# Shaping a nanobody against a LysR family regulator

How does a binder grip a helical surface where greasy side chains sit right beside charged ones? Covering leucine and isoleucine can be rewarding, but burying a neighbouring glutamate or arginine without a partner is costly. That is the problem posed by this site on a LysR family transcriptional regulator from Periweissella cryptocerci, whose sequence here may represent a single domain.

Target sequence: MKSKDICRGIYYFKEVNMDKTEHMQSFDIRLLYIFSTVAELKSVSRTAEILNLSQPTITKSIHQLEIFLNMSLFTRNKGMMLTAAGQRAYEHSQYVLKSFETFGQIRSKDI

Starting nanobody (VHH): DVQLVESGGGLVQPGGSLRLSCAASESIFSGNIMAWYRQGPGEQRELVAVILPDGKAYYADSVKGRFTISRDNAKNMVYLLMSNLRPEDTAVYYCNRLARPPWGQGTQVTVSS

Predicted starting complex, target first:
């Protein structure tokens, strides 16, 4: 789904591109953690219970990540199975999370 | 700086039992949700069991009733007691924080038919 196809053939390509900086600044690393947890537990309700979050919060977080990546991450069933794109996103999320943790452990004498 | 060490794997007959152990650094273990995962030959890694800091546990359907996860918060240890083992339980078993990298080397469990 492209934003340029939303209205009567009027393209908002320039306005979407003008939001690139705002788009990147709205990204929250917790979206990756929540997504990865749902992918592993295969259940929104179990993820909500284990992380002590509401189910709407989980669903919103997944939706926000899908918008960020412009892709569908899960099939629409109770089991929460990853799409092919979702599997790749899960694999990349693990690298990002690893790098983020490494960054948080920077020490001055570990150069 | 040792982060995670899994142990207790081995060769066991069907119907047998094994107890896996995971020694974690305090930074990995304290206050975190811990889990056991496994990866069988040619398979993707799958979640087996989860244990919260207060000791509440959750299990994959394939192991429910046969496996028990536990933790010792004073020793920063996580355990997986595996009972009534089946050939399908053959895998490398990994301990980690839930949904967090990195991965240790794991411990091999082999259930011979």
């Amino acid at each position: 789904m492209k934003s340029k196809d939303i209205c009567r053939g009027i393209y908002y390509f320039k306005e979407v591109n003008m939001d690139k900086t705002e788009h990147m600044q709205s990204f929250d690393i917790r979206l990756l953690y929540i997504f990865s947890t749902v992918a592993e537990l295969k259940s929104v309700s179990r993820t909500a219970e284990i992380l002590n979050l509401s189910q709407p919060t989980i669903t919103k977080s997944i939706h926000q990540l899908e918008i960020f990546l412009n892709m569908s991450l899960f099939t629409r069933n109770k089991g929460m199975m990853l799409t092919a794109a979702g599997q790749r996103a899960y694999e990349h999320s693990q690298y990002v999370l690893k790098s983020f943790e490494t960054f948080g452990q920077i020490r001055s004498k570990d150069i | 700086d040792v982060q995670l060490v899994e142990s207790g794997g081995g060769l066991v007959q069907p119907g047998g039992s094994l107890r896996l152990s995971c020694a974690a650094s305090e930074s990995i273990f304290s206050g975190n949700i811990m889990a056991w995962y496994r990866q069988g030959p040619g398979e993707q890694r799958e979640l087996v069991a989860v244990i919260l800091p207060d000791g509440k546990a959750y299990y994959a359907d394939s192991v429910k009733g046969r496996f028990t996860i536990s933790r010792d918060n004073a020793k920063n240890m996580v355990y997986l007691l595996m009972s009534n083992l089946r050939p399908e339980d053959t895998a490398v078993y990994y301990c980690n924080r839930l949904a967090r990298p990195p991965w240790g080397q794991g411990t091999q469990v082999t259930v011979s038919s």

All structures and outcomes here are computed predictions of binding, not measurements. Residues are numbered sequentially along each chain, without an antibody numbering scheme. A script chooses the changes, and each new design is made from and compared with the working design, the best so far.

1. Problem: The binder's CDR2 residue Tyr58 hydrogen-bonds to target Glu49 and rests against both it and Ile50. What does p.Tyr58Lys do? Solution: The change is expected to hurt and is set aside. The model finds no reliable binding arrangement, so there are no new contacts to read. Lysine could pair with glutamate, but it probably cannot replace the ring's broad packing surface.

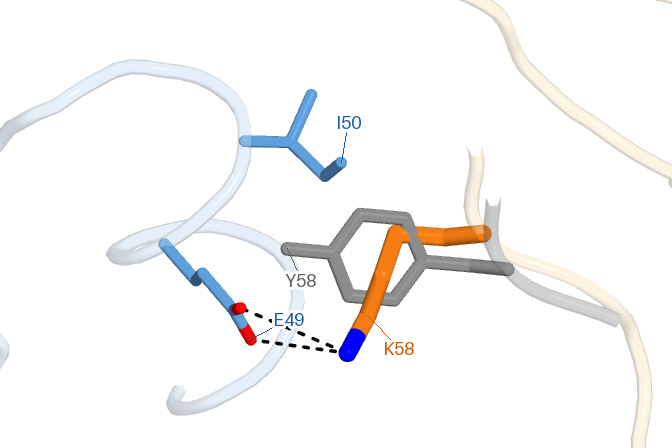
The p.Tyr58Lys change near target Glu49 and Ile50, with the old side chain gray, the new one orange and target residues blue. Throughout, dashed lines are the polar contacts of just the one model drawn; the text follows the consensus of the predictions, so the two can differ.

2. Problem: Binder Val50, also in CDR2, lies against target Ile50. How does the larger ring of p.Val50Phe fare? Solution: It brings a predicted loss, and valine stays. Again the complex cannot be modelled with confidence. Phenylalanine suits a greasy neighbour chemically, so the likelier difficulty is a lack of room.

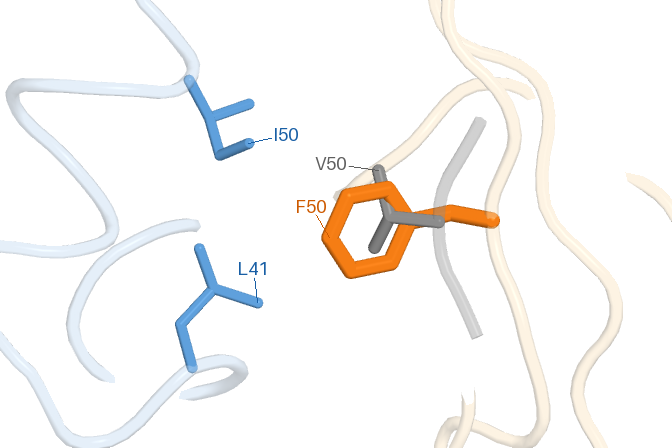
The p.Val50Phe change beside target Leu41 and Ile50.

3. Problem: In the binder's CDR3, Arg100 leans on target Tyr33. What follows from p.Arg100Met? Solution: A predicted gain makes this the working design. Methionine keeps the Tyr33 contact and also reaches target Leu97. A flexible, uncharged chain plausibly fits this hydrophobic patch better than an arginine that had no salt bridge.

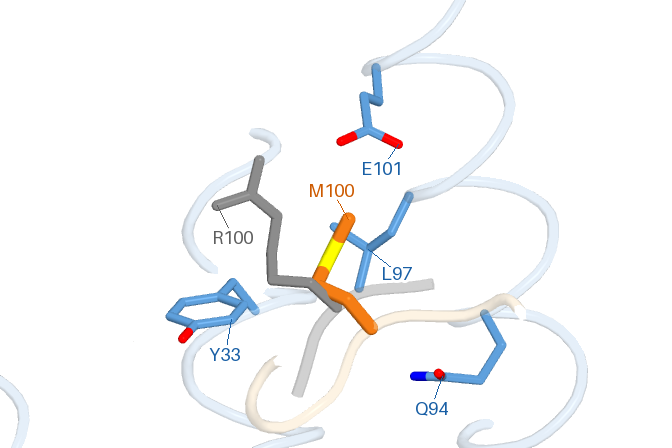
The p.Arg100Met change among target Tyr33, Gln94, Leu97 and Glu101.

4. Problem: The binder's CDR2 residue Leu52 only grazes target Ile50. Does p.Leu52Ala matter? Solution: Predicted binding is about the same, so the working design stands. Alanine grazes Ile50 too, while the salt bridge from binder Lys56 to target Glu49 disappears. Neither the leucine's bulk nor that bridge seems essential.

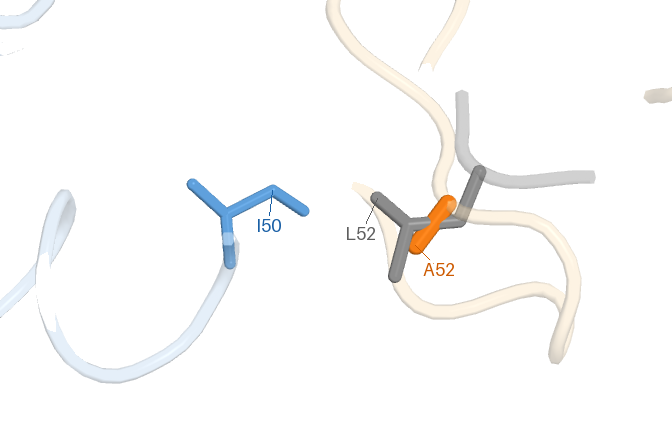
The p.Leu52Ala change next to target Ile50.

5. Problem: Binder Leu98, in CDR3, sits against target Thr37 and hydrogen-bonds through its backbone to target Tyr33. What is the effect of p.Leu98Lys? Solution: The predicted loss is large, and leucine is retained. No dependable pose emerges. One reasonable inference is that this position is too sheltered from water to accommodate a charge.

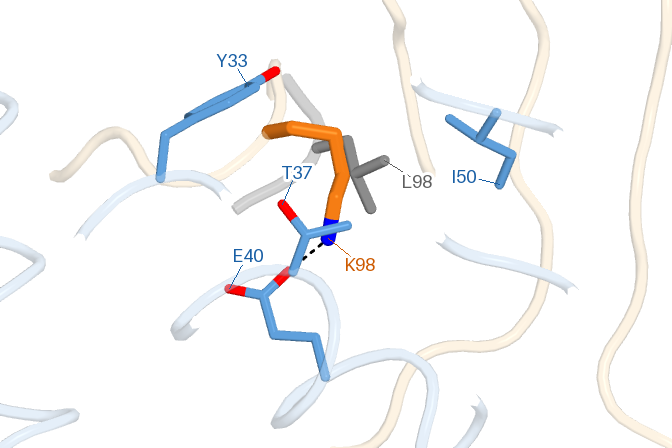
The p.Leu98Lys change with target Tyr33, Thr37, Glu40 and Ile50.

6. Problem: Tyr59 in the binder's CDR2 brushes target Arg46. What happens with p.Tyr59Ser? Solution: The prediction hardly moves, and the change is not kept. Serine makes no lasting target contact, though binder Tyr58 now rests on Arg46. The ring at position 59 appears to contribute little.

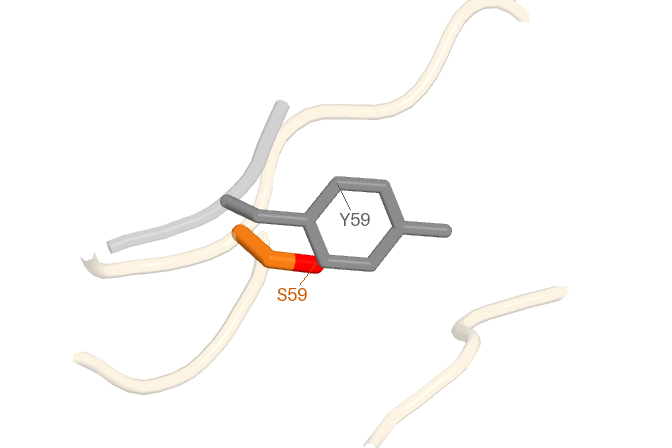
The p.Tyr59Ser change, with no target residue near enough to draw.

7. Problem: Binder Tyr58 still contacts target Glu49 and Ile50, with a hydrogen bond to the glutamate. How does p.Tyr58Arg compare? Solution: It is expected to hurt, so tyrosine remains. Arginine touches Ile50 and forms a salt bridge with Glu49, but binder Lys56 loses its own bridge to that residue. The design may simply swap one ion pair for another while giving up a useful ring.

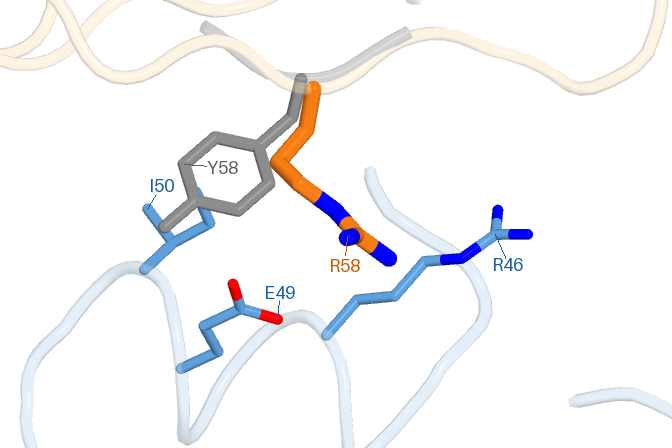
The p.Tyr58Arg change near target Arg46, Glu49 and Ile50.

8. Problem: The binder's CDR1 residue Ile33 skims target Tyr33, Ile50 and Leu51, while binder Leu52 skims Ile50. What do p.Ile33Pro and p.Leu52Ala do together? Solution: The pair is expected to help, and both enter the working design. Proline and alanine each settle against target Ile50. Binder Tyr58 shifts from target Glu49 to Leu41 and Arg46, and binder Leu47 from target Leu41 to Glu40. Smaller side chains may allow closer seating. Alanine alone was neutral, which points to proline or the combination, but proline is not tested separately.

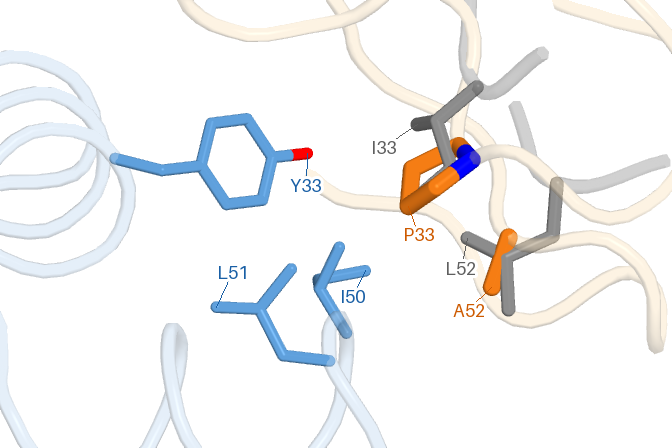
The p.Ile33Pro and p.Leu52Ala changes with target Tyr33, Ile50 and Leu51.

9. Problem: Binder Tyr58 now lies against target Leu41 and Arg46. What comes of p.Tyr58Trp? Solution: There is no clear predicted difference, and the working design keeps tyrosine. Tryptophan touches the same residues, suggesting that a larger ring fits but finds nothing more to grip.

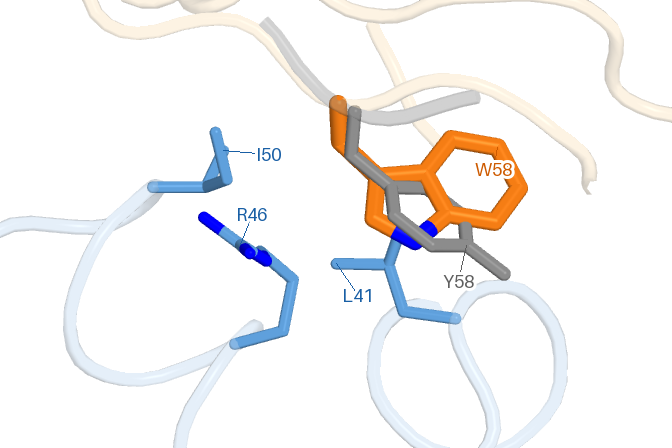
The p.Tyr58Trp change beside target Leu41, Arg46 and Ile50.

10. Problem: And what if that same tyrosine, resting on target Leu41 and Arg46, undergoes p.Tyr58His? Solution: Predicted binding holds level, so this change is also left out. Histidine touches and hydrogen-bonds to Arg46 but no longer meets Leu41, and binder Leu47 leaves target Glu40. Rings seem interchangeable here, whereas flexible positive chains fared worse in the earlier setting.

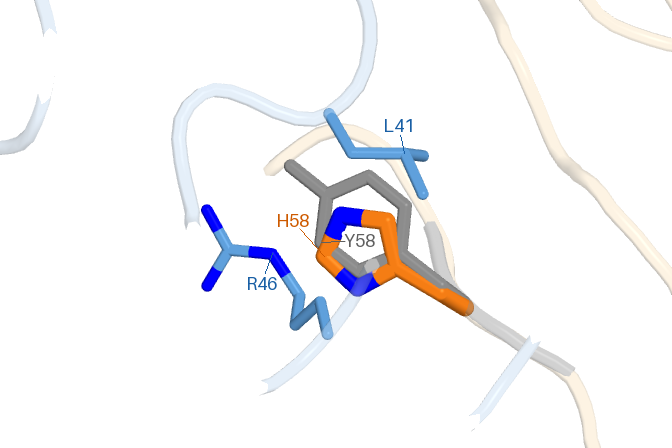
The p.Tyr58His change beside target Leu41 and Arg46.

11. Problem: Binder Leu98 touches target Thr37, with a backbone hydrogen bond to Tyr33. Binder Ala99 nestles against target Tyr33, Ser36 and Thr37, with a backbone bond to Gln94. What do p.Leu98Tyr and p.Ala99Gly yield? Solution: They yield a large predicted loss, and both are dropped. Tyrosine preserves leucine's contacts and adds a hydrogen bond to target Glu40, but glycine only brushes target Tyr33 and Leu97. The binder's framework residues Tyr37 and Leu47 lose Glu40. Crowding by the ring, removal of alanine's methyl group, or both could be responsible.

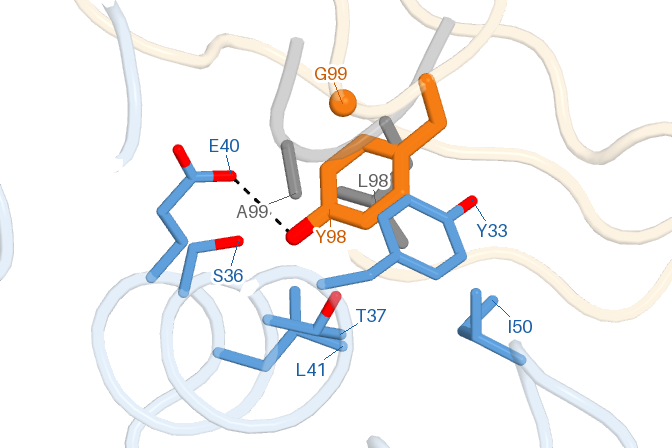
The p.Leu98Tyr and p.Ala99Gly changes among target Tyr33, Ser36, Thr37, Glu40, Leu41 and Ile50.

12. Problem: Ser30 in the binder's CDR1 has no persistent contact with the target. Does p.Ser30Arg alter anything? Solution: The prediction is essentially unchanged, and serine stays. Arginine finds no regular partner either, probably because this position lies outside the interface.

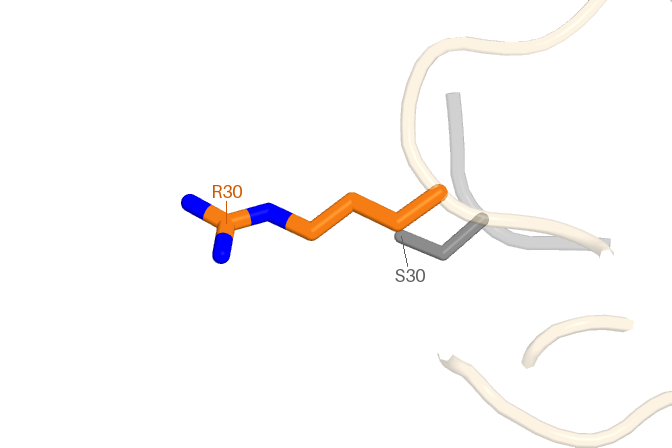
The p.Ser30Arg change, with no target residue close enough to show.

13. Problem: Binder Val50 touches target Ile50, and binder Arg97 in CDR3 forms a salt bridge with target Glu101. How do p.Val50Leu and p.Arg97Gly fare together? Solution: The result is a predicted loss, and neither is kept. Leucine reaches target Leu41 as well as Ile50, while glycine loses touch with the target. Binder Ser27 and Trp103 gain contacts with target Gln105 and Thr102 respectively, but binder Leu47, Ala52 and Tyr58 each give up some packing. The missing bridge may matter, as may extra bulk at position 50; this design cannot separate them.

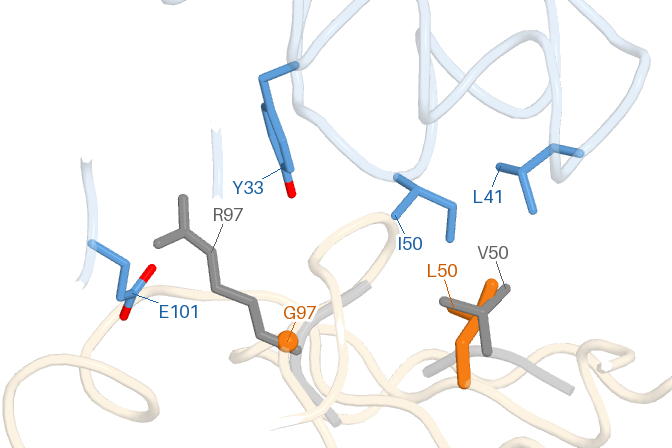
The p.Val50Leu and p.Arg97Gly changes with target Tyr33, Leu41, Ile50 and Glu101.

14. Problem: Binder Leu98 still meets target Thr37 with its side chain and Tyr33 through a backbone hydrogen bond. What does its isomer do in p.Leu98Ile? Solution: This change is expected to help and joins the working design. Isoleucine stays on Thr37, though without the backbone bond. Binder Tyr58 leaves target Leu41, packs against Glu49 and Ile50, and regains its hydrogen bond to Glu49. Branching nearer the backbone may seat the loop better, although the local contacts do not explain the gain.

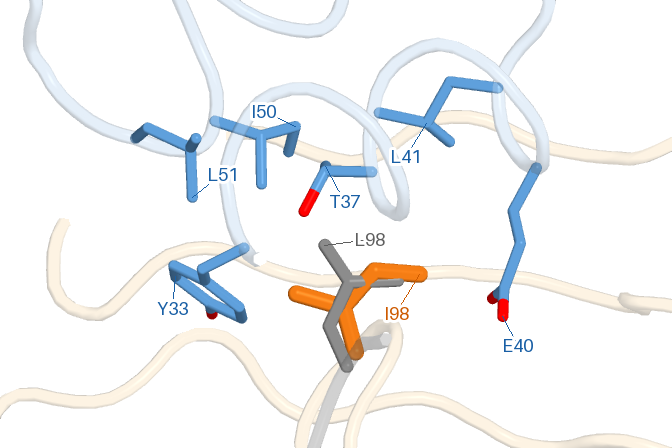
The p.Leu98Ile change among target Tyr33, Thr37, Glu40, Leu41, Ile50 and Leu51.

15. Problem: Binder Tyr59 remains at the fringe of target Arg46. What does a negative charge do in p.Tyr59Asp? Solution: It makes little predicted difference and is not adopted. Aspartate only brushes Arg46 and forms no salt bridge. As with serine, the position seems too peripheral to count.

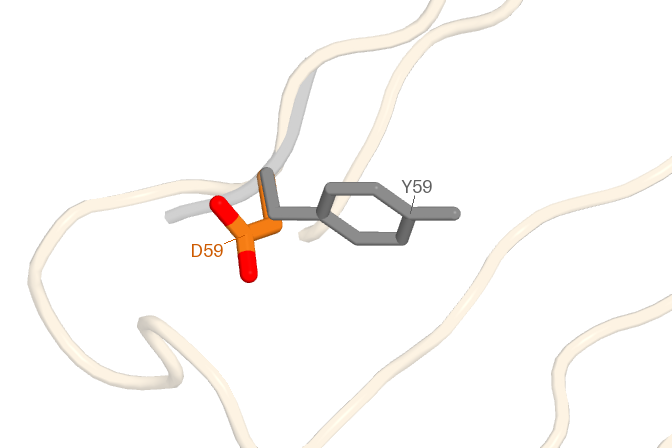
The p.Tyr59Asp change, with no target residue within drawing range.

16. Problem: Binder Ala99 sits against target Tyr33, Ser36 and Thr37, its backbone bonded to Gln94. What is the result of p.Ala99Lys? Solution: A large loss is predicted, so alanine stays. Lysine retains only the Tyr33 contact, and binder Pro101 comes away from target Gln94. A long, charged chain probably cannot fit the space and displaces the loop.

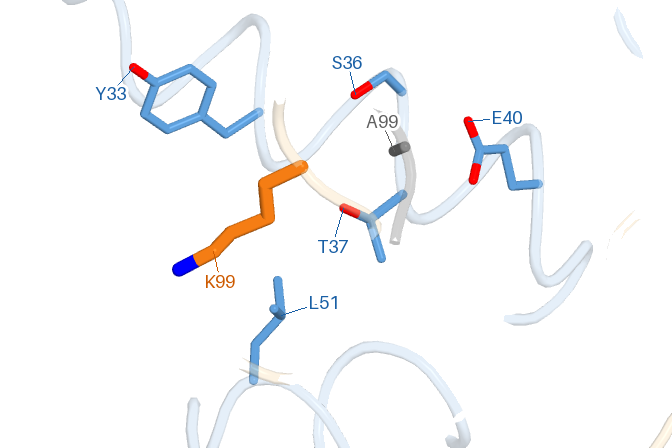
The p.Ala99Lys change with target Tyr33, Ser36, Thr37, Glu40 and Leu51.

17. Problem: Ile51 in the binder's CDR2 makes glancing contact with target Ile50. How does p.Ile51Leu compare? Solution: The two are about even in the prediction, and isoleucine remains. Leucine has no consistent target contact. Binder Tyr58 trades target Glu49 and Ile50 for Leu41 and a hydrogen bond to Arg46, suggesting that its ring has similarly good alternative placements.

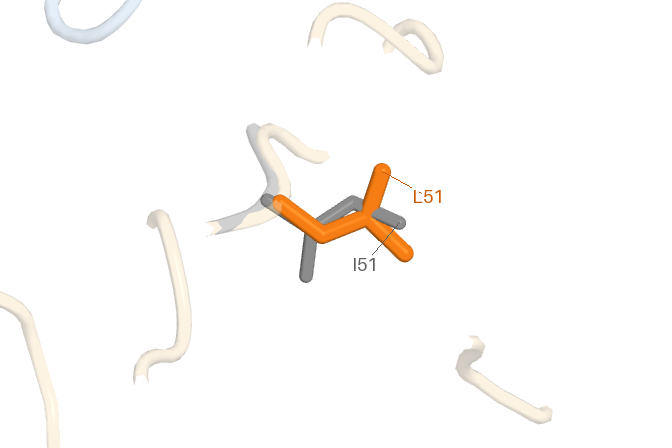
The p.Ile51Leu change, with no target residue near enough to appear.

18. Problem: Binder Ala99 faces target Tyr33, Ser36 and Thr37 and has its backbone bond to Gln94. What about the polar amide of p.Ala99Asn? Solution: It is expected to hurt badly and is discarded. Asparagine keeps the packing partners and hydrogen-bonds to target Thr37 and the backbone of Tyr33 and Thr37. However, the Gln94 bond goes, and binder Ile98 moves from target Thr37 to Leu41. The new bonds apparently cannot repay the cost of squeezing in a larger polar group.

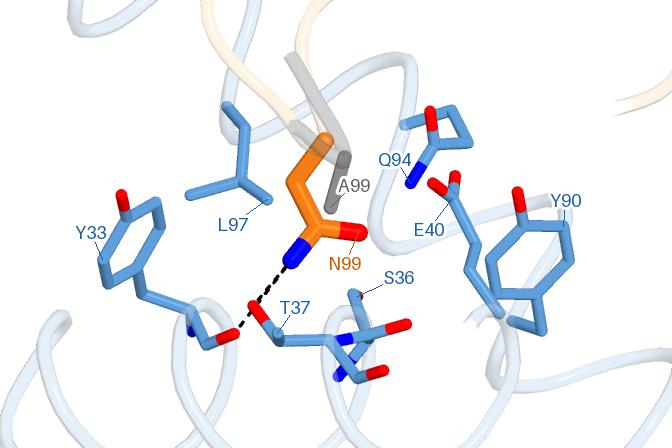
The p.Ala99Asn change among target Tyr33, Ser36, Thr37, Glu40, Tyr90, Gln94 and Leu97.

19. Problem: Pro101 in the binder's CDR3 rests on target Gln94, Leu97 and Lys98. What does p.Pro101Leu do? Solution: The predicted effect is neutral, and proline is retained. Leucine keeps Gln94 and Lys98 while exchanging Leu97 for target Tyr95, and binder Ile98 picks up target Tyr33. Either nonpolar side chain seems able to cover this surface.

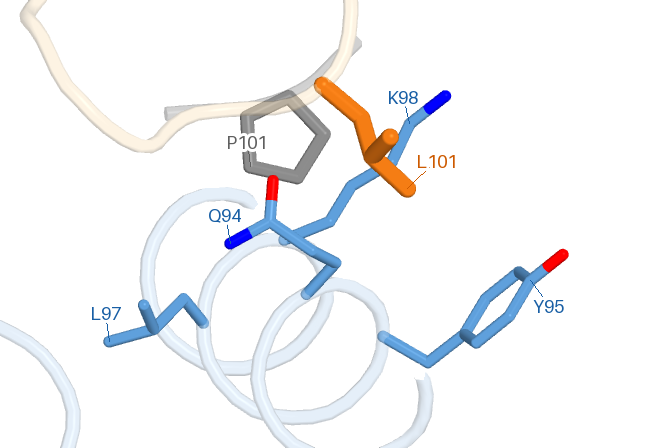
The p.Pro101Leu change near target Gln94, Tyr95, Leu97 and Lys98.

The best overall is design 14, which carries p.Ile33Pro, p.Leu52Ala, p.Leu98Ile and p.Arg100Met. It shows a large predicted gain over the starting nanobody, and its interface is modelled with confidence.

Final sequence: DVQLVESGGGLVQPGGSLRLSCAASESIFSGNPMAWYRQGPGEQRELVAVIAPDGKAYYADSVKGRFTISRDNAKNMVYLLMSNLRPEDTAVYYCNRIAMPPWGQGTQVTVSS

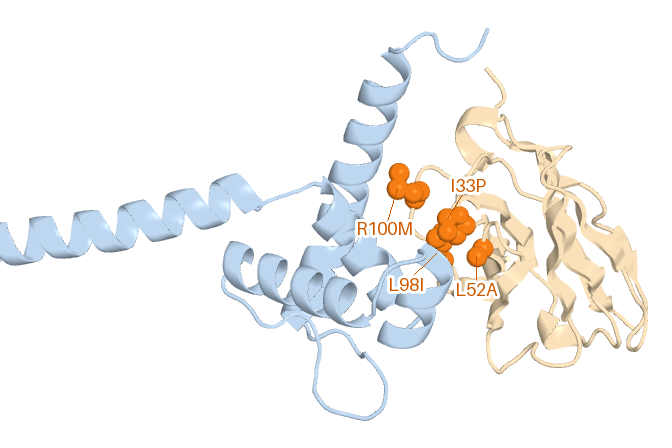
The whole final complex, with the target pale blue, the binder pale orange and side chains that differ from the start as orange spheres.

So what does this target want from a binder? The predictions favor a closely fitted, largely nonpolar CDR3. Binder position 98 does best with isoleucine against target Thr37, position 99 with alanine against target Tyr33, Ser36 and Thr37, and position 100 with methionine across target Tyr33 and Leu97. Position 101 accepts proline or leucine.

Around target Ile50, the predictions favor the compact binder set of Pro33, Val50 and Ala52, with a ring at position 58. Binder Arg97 pairs with target Glu101, and binder Tyr37 hydrogen-bonds to target Glu40; both seem worth preserving, though neither is tested alone. The changes tried at binder positions 30, 51 and 59 offer little.

The predictions argue against lysine or arginine at binder position 58, phenylalanine at 50, lysine at 98, enlarging Ala99, and combining tyrosine at 98 with glycine at 99. On this surface they favor a snug fit over an extra hydrogen bond or salt bridge that disturbs the packing.